Antibody edits against the autoproteolytic subunit of DNA polymerase V

A tryptophan, set on a strand among other nonpolar residues and bordered by largely polar loops, is the most distinctive residue of the site considered here. It belongs to the target, the autoproteolytic subunit of bacterial translesion error-prone DNA polymerase V. The binder is an antibody Fv. All structures and outcomes below are predictions from a model, and none has been checked by experiment.

Target sequence: MGHAQAVPLFASFVRAGFPSPAEDYIEGSLDLNRHLIRHPAATFIVRVEGESMTGAGIFPGDLLVVDRSVEPRDGHVVIAAVGGELTVKRLRGRPGAWRLVAEHPDFPPIVLDGDADDPSAAVWGVVTSAVRRLAGGG

Starting antibody: VH: QVQLVQSGAEVKKPGASVKVSCKGSGYTFADGFMHWVRQAPGQRLEWIGEILPETRAARYNQKFKGRVTLTVDISASTAYMELSSLRSEDTAVYYCARIGAETNAMDIWGQGTLVTVSS VL: DVVMTQSPLSLPVTPGEPASISCRSSQSVALDEDVNFLNWYLQKPGQSPQLLIYGASNRYSGVPDRFSGSGSGTDFTLKISRVEAEDVGVYYCMQNLLFPFTFGQGTKVEIK

Backbone model:
Amino acid sequence: MGHAQAVPLFASFVRAGFPSPAEDYIEGSLDLNRHLIRHPAATFIVRVEGESMTGAGIFPGDLLVVDRSVEPRDGHVVIAAVGGELTVKRLRGRPGAWRLVAEHPDFPPIVLDGDADDPSAAVWGVVTSAVRRLAGGG
Amino acid sequence: QVQLVQSGAEVKKPGASVKVSCKGSGYTFADGFMHWVRQAPGQRLEWIGEILPETRAARYNQKFKGRVTLTVDISASTAYMELSSLRSEDTAVYYCARIGAETNAMDIWGQGTLVTVSS
Amino acid sequence: DVVMTQSPLSLPVTPGEPASISCRSSQSVALDEDVNFLNWYLQKPGQSPQLLIYGASNRYSGVPDRFSGSGSGTDFTLKISRVEAEDVGVYYCMQNLLFPFTFGQGTKVEIK
Repeated sequence: MGHAQAVPLFASFVRAGFPSPAEDYIEGSLDLNRHLIRHPAATFIVRVEGESMTGAGIFPGDLLVVDRSVEPRDGHVVIAAVGGELTVKRLRGRPGAWRLVAEHPDFPPIVLDGDADDPSAAVWGVVTSAVRRLAGGG
Repeated sequence: QVQLVQSGAEVKKPGASVKVSCKGSGYTFADGFMHWVRQAPGQRLEWIGEILPETRAARYNQKFKGRVTLTVDISASTAYMELSSLRSEDTAVYYCARIGAETNAMDIWGQGTLVTVSS
Repeated sequence: DVVMTQSPLSLPVTPGEPASISCRSSQSVALDEDVNFLNWYLQKPGQSPQLLIYGASNRYSGVPDRFSGSGSGTDFTLKISRVEAEDVGVYYCMQNLLFPFTFGQGTKVEIK
């Protein structure tokens, strides 16, 4: 990993229509890589395809920060390998009864097979952040 | 220079346990996954598992379910692999290897530790 | 488990000739079209494995440019443009996408 550039972290919400000097609201310095990537050796950036997680605010084209060192738990958004394909879903349930749930009404849940029903075995990694470019082209 | 130095060869009887150490130097030990791989005589390499020292998050090849435990001592920059209930087919050279950040691959390997299981 | 199948398993070569080793996985080892979790290792006689190629096509630091990797998804190739005496050993492909991580059978390259 190369060196990171720190950027100012504002202490307050920046409101539309209010001009403000950046330093009046600076609480400290932010290294975005360190902020989003807690375990660099275990972290991958994955681009979202498909719409099954739009109800969770994850849209096609988003970049997901995926940490393979985080133990999967109920409620986590995960990358899971099912049938040789990677998919992004929410992990729900408890030992012996895990399922992968889309955050979109048109996608049914995927029940994890009891024979392979250790979520850490099926889960490739836990999604910790999503990053979306809002300004195009430039 | 990055190095991984493993403990010496071991001879064990069936049913015993073995604990192999792997000391890293020349890099930040806590921040990278340490992997363990073995190679039985004349056989392919076989992945045993991985551990991230910083979090102790570990994953194991299910082939070794219940028999292998990976641990670390961060202050000593040392990873350990313990394999219990040894069988003759566990006779192999055991390697540790670290993951390179820029490669996401096992780029530095220990010298290997021969474990011989015989009655 | 993802099965990695190498061909050939034995490859005698004359120094200066090209060599080509195939690796096929039983499932895709690609995260997306451009990111393949496929690595190549060389184990020289009496030594630990050493990394040659990572991500299907990226040469590891210090690896001579006569080594190149290509392929995607399930089909991968390692090429040595001109084999040298120091290239003898067993070559392994390895996938590190799907647990458990798995290696091919190995291809023994030797000078004939």

Binder residues carry the prefix H: for the heavy chain or L: for the light chain, and residues without a prefix are the target's. Numbering runs sequentially along each chain and follows no antibody scheme. Each candidate is made from the best design so far, called the reference, and compared with it.

Q: What does tyrosine in place of L:Phe99, in CDR-L3, do to the starting design?

A: The candidate scores about level with the reference, and the edit is not kept. Neither antibody can be placed reliably on the target, so there is no telling what the added hydroxyl meets.

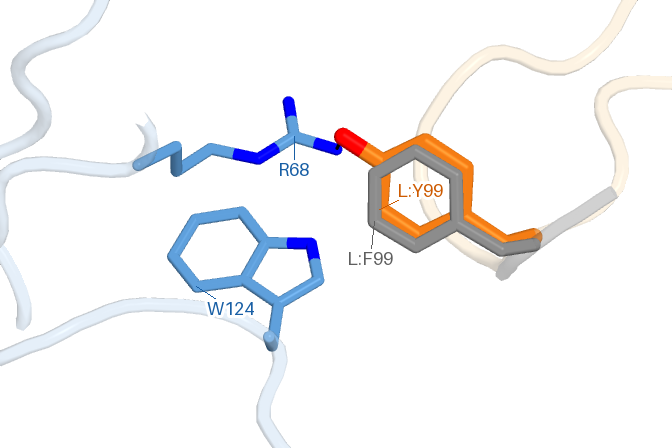
Tyrosine in place of L:Phe99 is shown with Arg68 and Trp124, with the old side chain gray, the new one orange and target residues blue. Throughout, dashed lines are the polar contacts of just the one model drawn; the description keeps to bonds found in a majority of the models.

Q: How does asparagine in place of H:Arg59, in CDR-H2, compare?

A: It ranks worse, and arginine stays. The edit shortens the side chain and removes a positive charge. Either could matter, but the binding geometry is too uncertain for contacts to explain the loss.

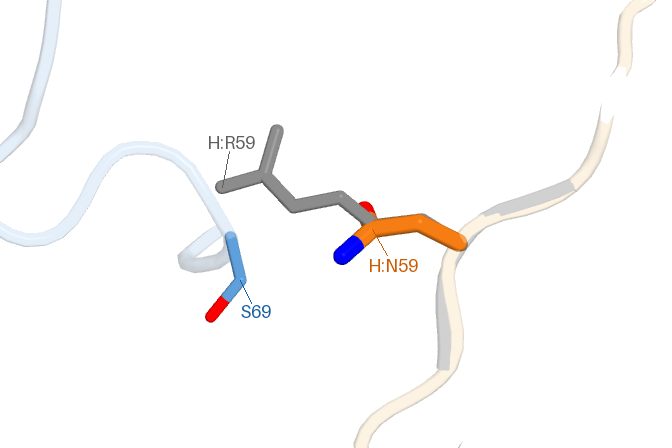
Asparagine in place of H:Arg59 is shown in an overlay with Ser69.

Q: What if asparagine in place of H:Arg59 comes with glycine in place of H:Asn104, in CDR-H3, and tryptophan in place of L:Leu97, in CDR-L3?

A: The combination is computed to be unfavorable and is dropped. Again no dependable complex emerges. Since the asparagine is already unfavorable alone, the result says little about the glycine or the tryptophan.

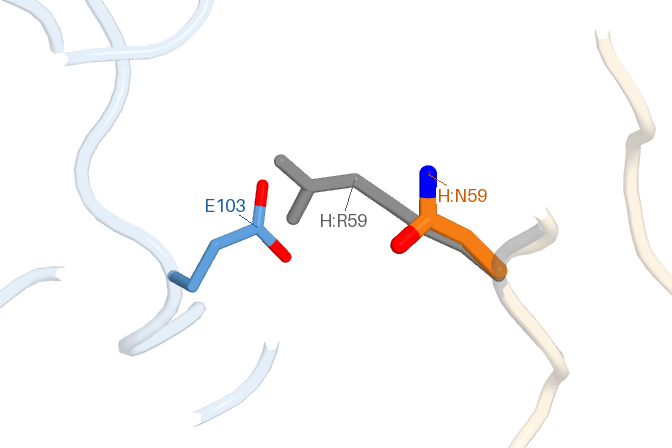
Asparagine in place of H:Arg59 is shown in an overlay with Glu103.

Q: How does a candidate fare with glutamine in place of H:Thr55, in CDR-H2, tyrosine in place of H:Arg59 and isoleucine in place of H:Asn104?

A: It scores below the reference. Its position on the target remains unsettled, and no single edit can be blamed. The loss of H:Arg59 is shared with the previous two candidates, which makes it a plausible contributor.

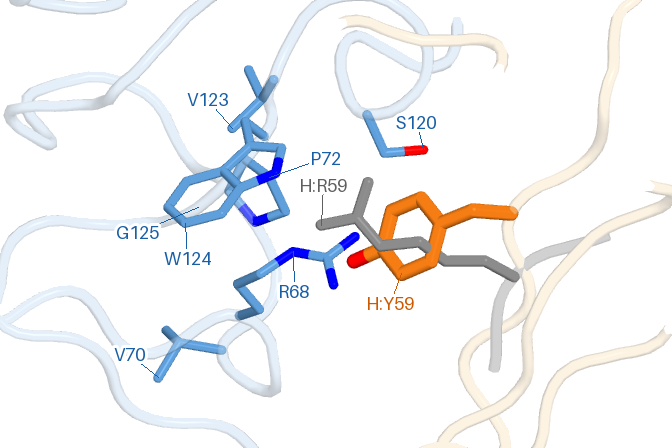
Tyrosine in place of H:Arg59 is shown with target residues including Arg68, Val70, Ser120 and Trp124.

Q: What comes of threonine in place of L:Gln27 and leucine in place of L:Phe37, both in CDR-L1, together with tyrosine in place of L:Leu97?

A: This candidate ranks worse, so the starting design is still the reference. One aromatic ring is removed and another added, and there are no trustworthy contacts to help separate the edits.

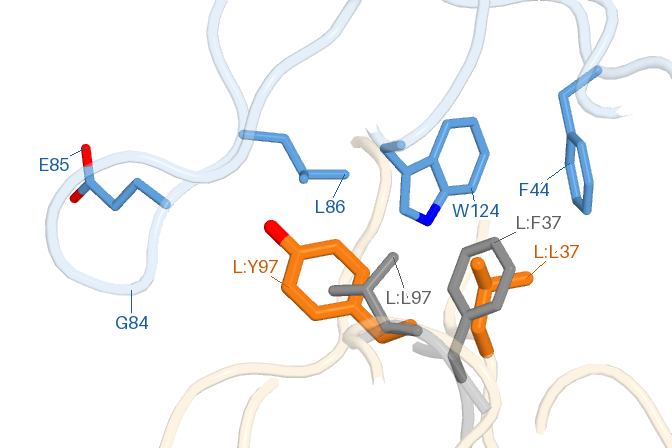
Tyrosine in place of L:Leu97 and leucine in place of L:Phe37 are shown with Phe44, Gly84, Glu85, Leu86 and Trp124.

Q: What about phenylalanine in place of L:Leu97, with nothing else changed?

A: The candidate is expected to be a stronger binder and becomes the reference. The model now settles on a binding geometry, in which L:Phe97 lies against Leu86 and Trp124 and its backbone forms a hydrogen bond with Arg68. A broad, flat ring probably covers this nonpolar patch better than branched leucine does. Tryptophan and tyrosine appeared here only alongside other edits, so it is unclear whether their extra bulk and polar groups fit poorly or their companions were responsible.

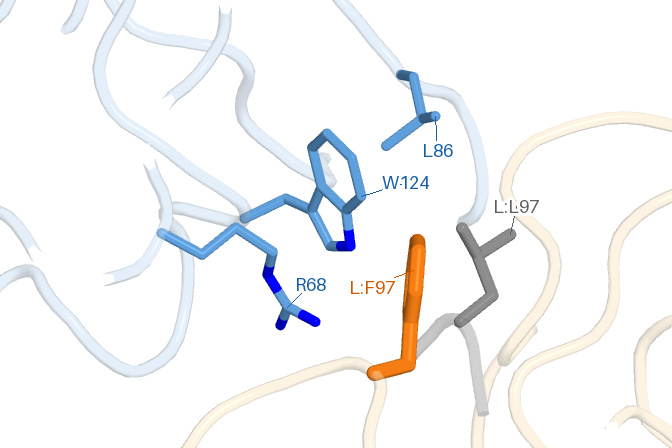
Phenylalanine in place of L:Leu97 is shown with Arg68, Leu86 and Trp124.

Q: What happens with alanine in place of L:Phe97?

A: The design scores far below the reference, and phenylalanine is retained. With only a methyl group where the ring met Leu86 and Trp124, the antibody no longer has a well-defined placement. This supports the inference that the position needs a substantial nonpolar surface.

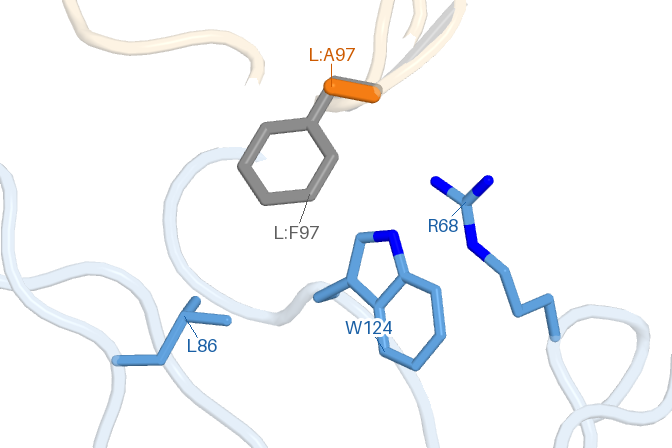
Alanine in place of L:Phe97 is shown in an overlay with Arg68, Leu86 and Trp124.

Q: How does histidine in place of L:Phe99 rank?

A: About the same, and the reference stands. Both rings only graze Arg68, Ser120 and Ala121, which may be why a smaller, more polar one is tolerated. A hydrogen bond from H:Arg59 to the Arg68 backbone disappears at no evident cost.

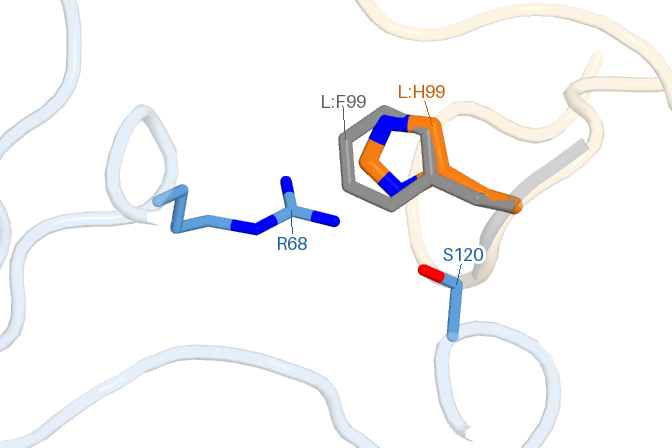
Histidine in place of L:Phe99 is shown with Arg68 and Ser120.

Q: What is the effect of phenylalanine in place of L:Leu98, also in CDR-L3?

A: The edit is computed to be strongly unfavorable and is discarded. Leucine rests against Ala81 and Trp124, whereas the phenylalanine variant cannot be positioned with confidence. The space here may be too tight for a rigid ring. The same substitution thus has opposite effects at adjacent positions.

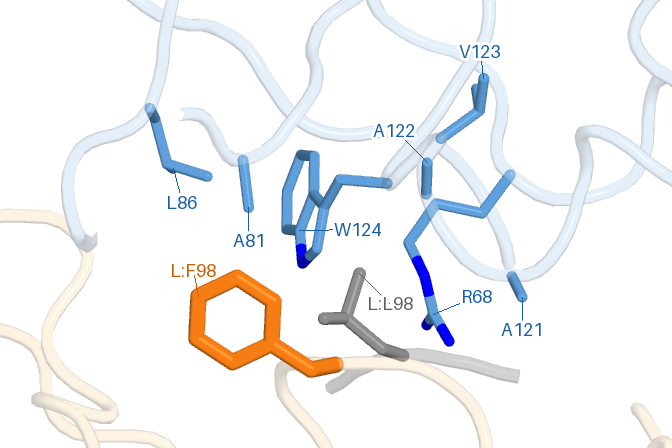
Phenylalanine in place of L:Leu98 is shown with target residues including Ala81, Leu86 and Trp124.

Q: And phenylalanine in place of H:Leu52, in CDR-H2?

A: This one ranks better and is carried forward. Leucine packs against His39, while the ring also reaches Ala42 and Ser69, plausibly filling the space between these target loops.

The antibody shifts as well. H:Phe33 comes against Arg68, H:Glu54 gains a hydrogen bond to His39, and H:Thr55 gains one to the Ser69 backbone. In exchange, H:Thr55 leaves His39, L:Leu31 leaves Trp124, and H:Arg59 loses its hydrogen bond to the Val70 backbone. The gain may reflect this whole rearrangement.

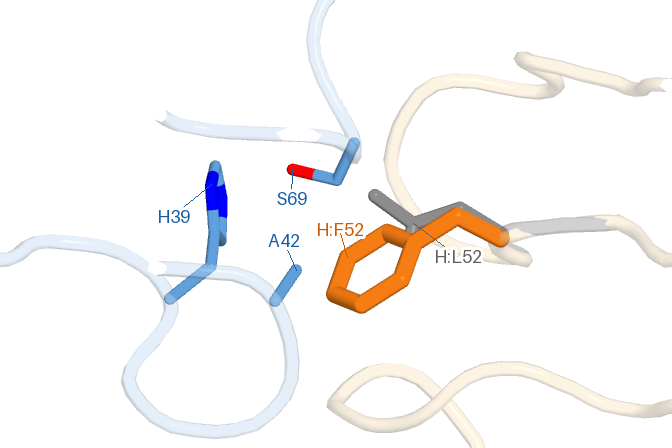
Phenylalanine in place of H:Leu52 is shown in an overlay with His39, Ala42 and Ser69.

Q: Where does aspartate in place of H:Thr55 leave the design?

A: It is expected to be a much weaker binder, so threonine stays. Threonine sits against Ser69 and hydrogen-bonds to its backbone. Aspartate instead forms a salt bridge with Arg38 and both packs against and hydrogen-bonds to His39.

The antibody moves, giving H:Arg59 a hydrogen bond to Ser120 and bringing L:Leu31 onto Leu86 and Trp124. However, H:Phe33 parts from Arg68, and H:Phe52 from Ala42 and Ser69. The hold around Ser69 seems to be worth more than the new contacts, perhaps because a carboxylate pays heavily for shedding water.

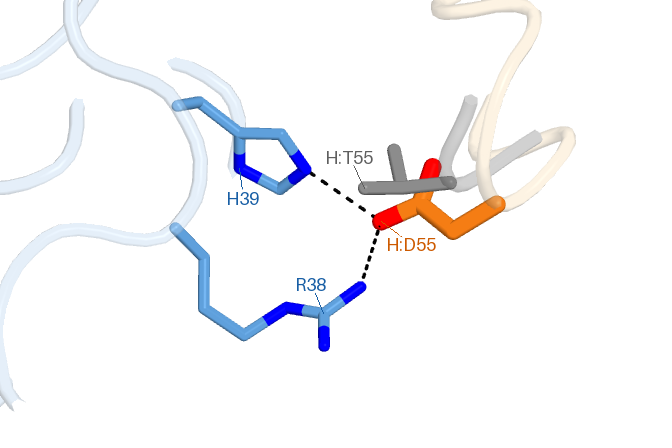
Aspartate in place of H:Thr55 is shown in an overlay with Arg38 and His39.

Q: What does phenylalanine in place of H:Ala57, in CDR-H2, do?

A: The candidate scores above the reference and replaces it. Alanine reaches only Ser69, but the ring extends along Ser69, Val70, Glu71 and Pro72 and over to Ser120. Aromatic rings often pack well against proline and peptide backbone. That wider coverage probably outweighs the loss of a hydrogen bond between H:Arg59 and the Ser120 backbone.

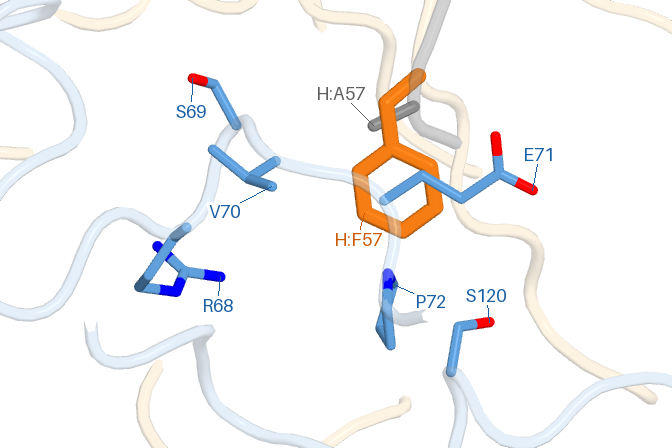
Phenylalanine in place of H:Ala57 is shown with Arg68, Ser69, Val70, Glu71, Pro72 and Ser120.

Q: What results from combining leucine in place of H:Gly32, in CDR-H1, leucine in place of L:Gln27 and tyrosine in place of L:Phe99?

A: The set is computed to be favorable, and all three edits are kept. H:Leu32 only brushes Ala41, as glycine did, and L:Leu27 stays at the fringe near Gly84. The clearest change is at L:Tyr99, which lies against Arg68 and hydrogen-bonds to it, where phenylalanine made only glancing contacts. A close approach between the positive charges of H:Arg59 and Arg68 also disappears.

Tyrosine is a tempting explanation, but it made no difference in the starting design. It may help only once the interface is established, or the leucines may contribute, so the credit belongs to the set.

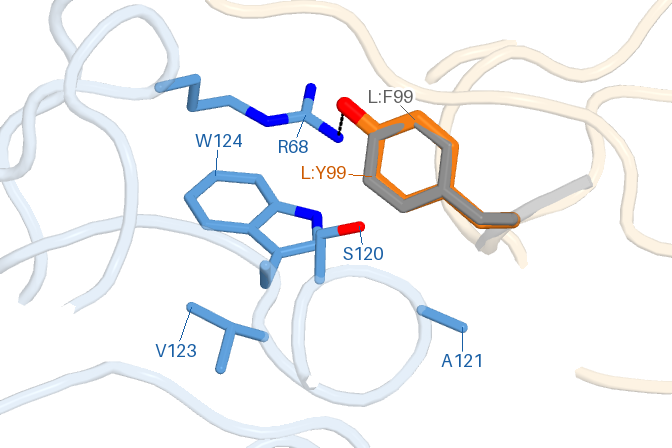
Tyrosine in place of L:Phe99 is shown with Arg68, Ser120, Ala121, Val123 and Trp124.

Q: How does tyrosine in place of H:Phe52 compare?

A: The two rank about equally, and phenylalanine remains. Either ring contacts His39, Ala42 and Ser69, suggesting that the ring does the work and the hydroxyl is simply accommodated.

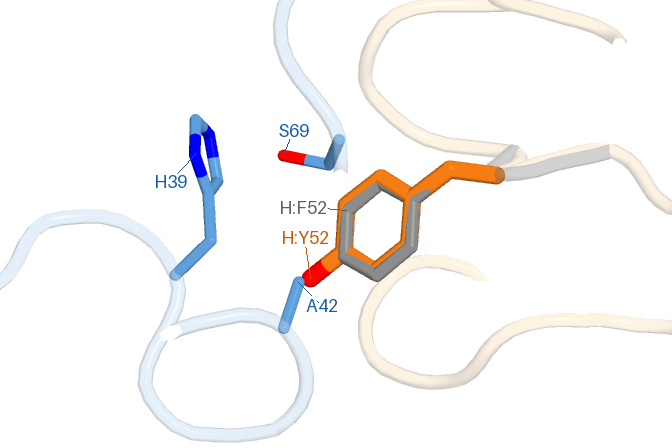
Tyrosine in place of H:Phe52 is shown in an overlay with His39, Ala42 and Ser69.

Q: What follows from serine in place of H:Ala101, in CDR-H3?

A: The candidate scores much like the reference and is not adopted. Both small side chains scarcely reach Ala41, so there is probably little for the hydroxyl to gain or disturb.

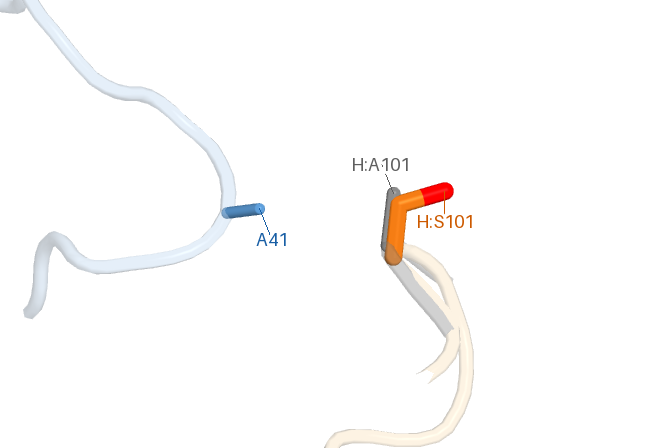
Serine in place of H:Ala101 is shown with Ala41.

The best design of the series ranks far better than the start, and its interface is predicted with confidence. It differs from the start by H:Leu32, H:Phe52, H:Phe57, L:Leu27, L:Phe97 and L:Tyr99.

Final antibody: VH: QVQLVQSGAEVKKPGASVKVSCKGSGYTFADLFMHWVRQAPGQRLEWIGEIFPETRFARYNQKFKGRVTLTVDISASTAYMELSSLRSEDTAVYYCARIGAETNAMDIWGQGTLVTVSS VL: DVVMTQSPLSLPVTPGEPASISCRSSLSVALDEDVNFLNWYLQKPGQSPQLLIYGASNRYSGVPDRFSGSGSGTDFTLKISRVEAEDVGVYYCMQNFLYPFTFGQGTKVEIK

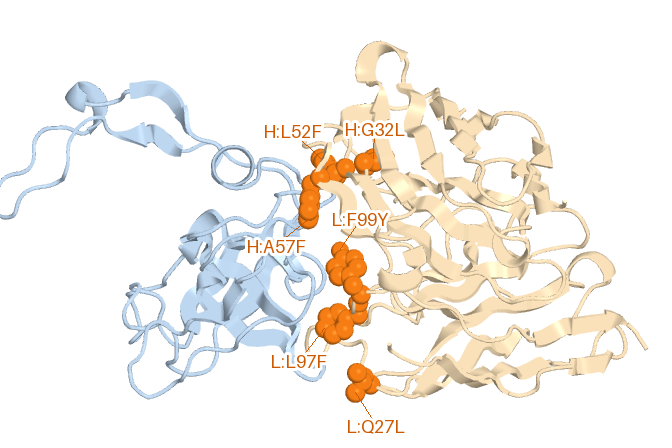
The whole final complex is shown with the target pale blue, the binder pale orange and the side chains that differ from the start as orange spheres.

On the target's strands, the predictions favor nonpolar cover from the light chain around Trp124. L:Phe97 spans that tryptophan and Leu86, while L:Leu31 and L:Phe37 meet it alongside Val46 and Phe44 respectively, though neither of those two is varied alone. L:Leu98, which ends up against Gly84, is much preferred to phenylalanine.

On the target's loops, the predictions favor aromatic rings from CDR-H2: phenylalanine or tyrosine at H:52 for His39, Ala42 and Ser69, and phenylalanine at H:57 for the stretch from Ser69 to Pro72. H:Phe33 adds packing against Ala42 and Ser69. Hydrogen bonds complete the modelled interface, joining H:Glu54 to His39, H:Thr55 to the Ser69 backbone, L:Tyr99 to Arg68, and H:Arg59 to the backbones of Arg68, Val123 and Trp124.

The predictions argue against a very small side chain at L:97, phenylalanine at L:98 and giving up the arginine at H:59. They also disfavor aspartate at H:55, whose new salt bridge comes with the loss of contacts around Ser69.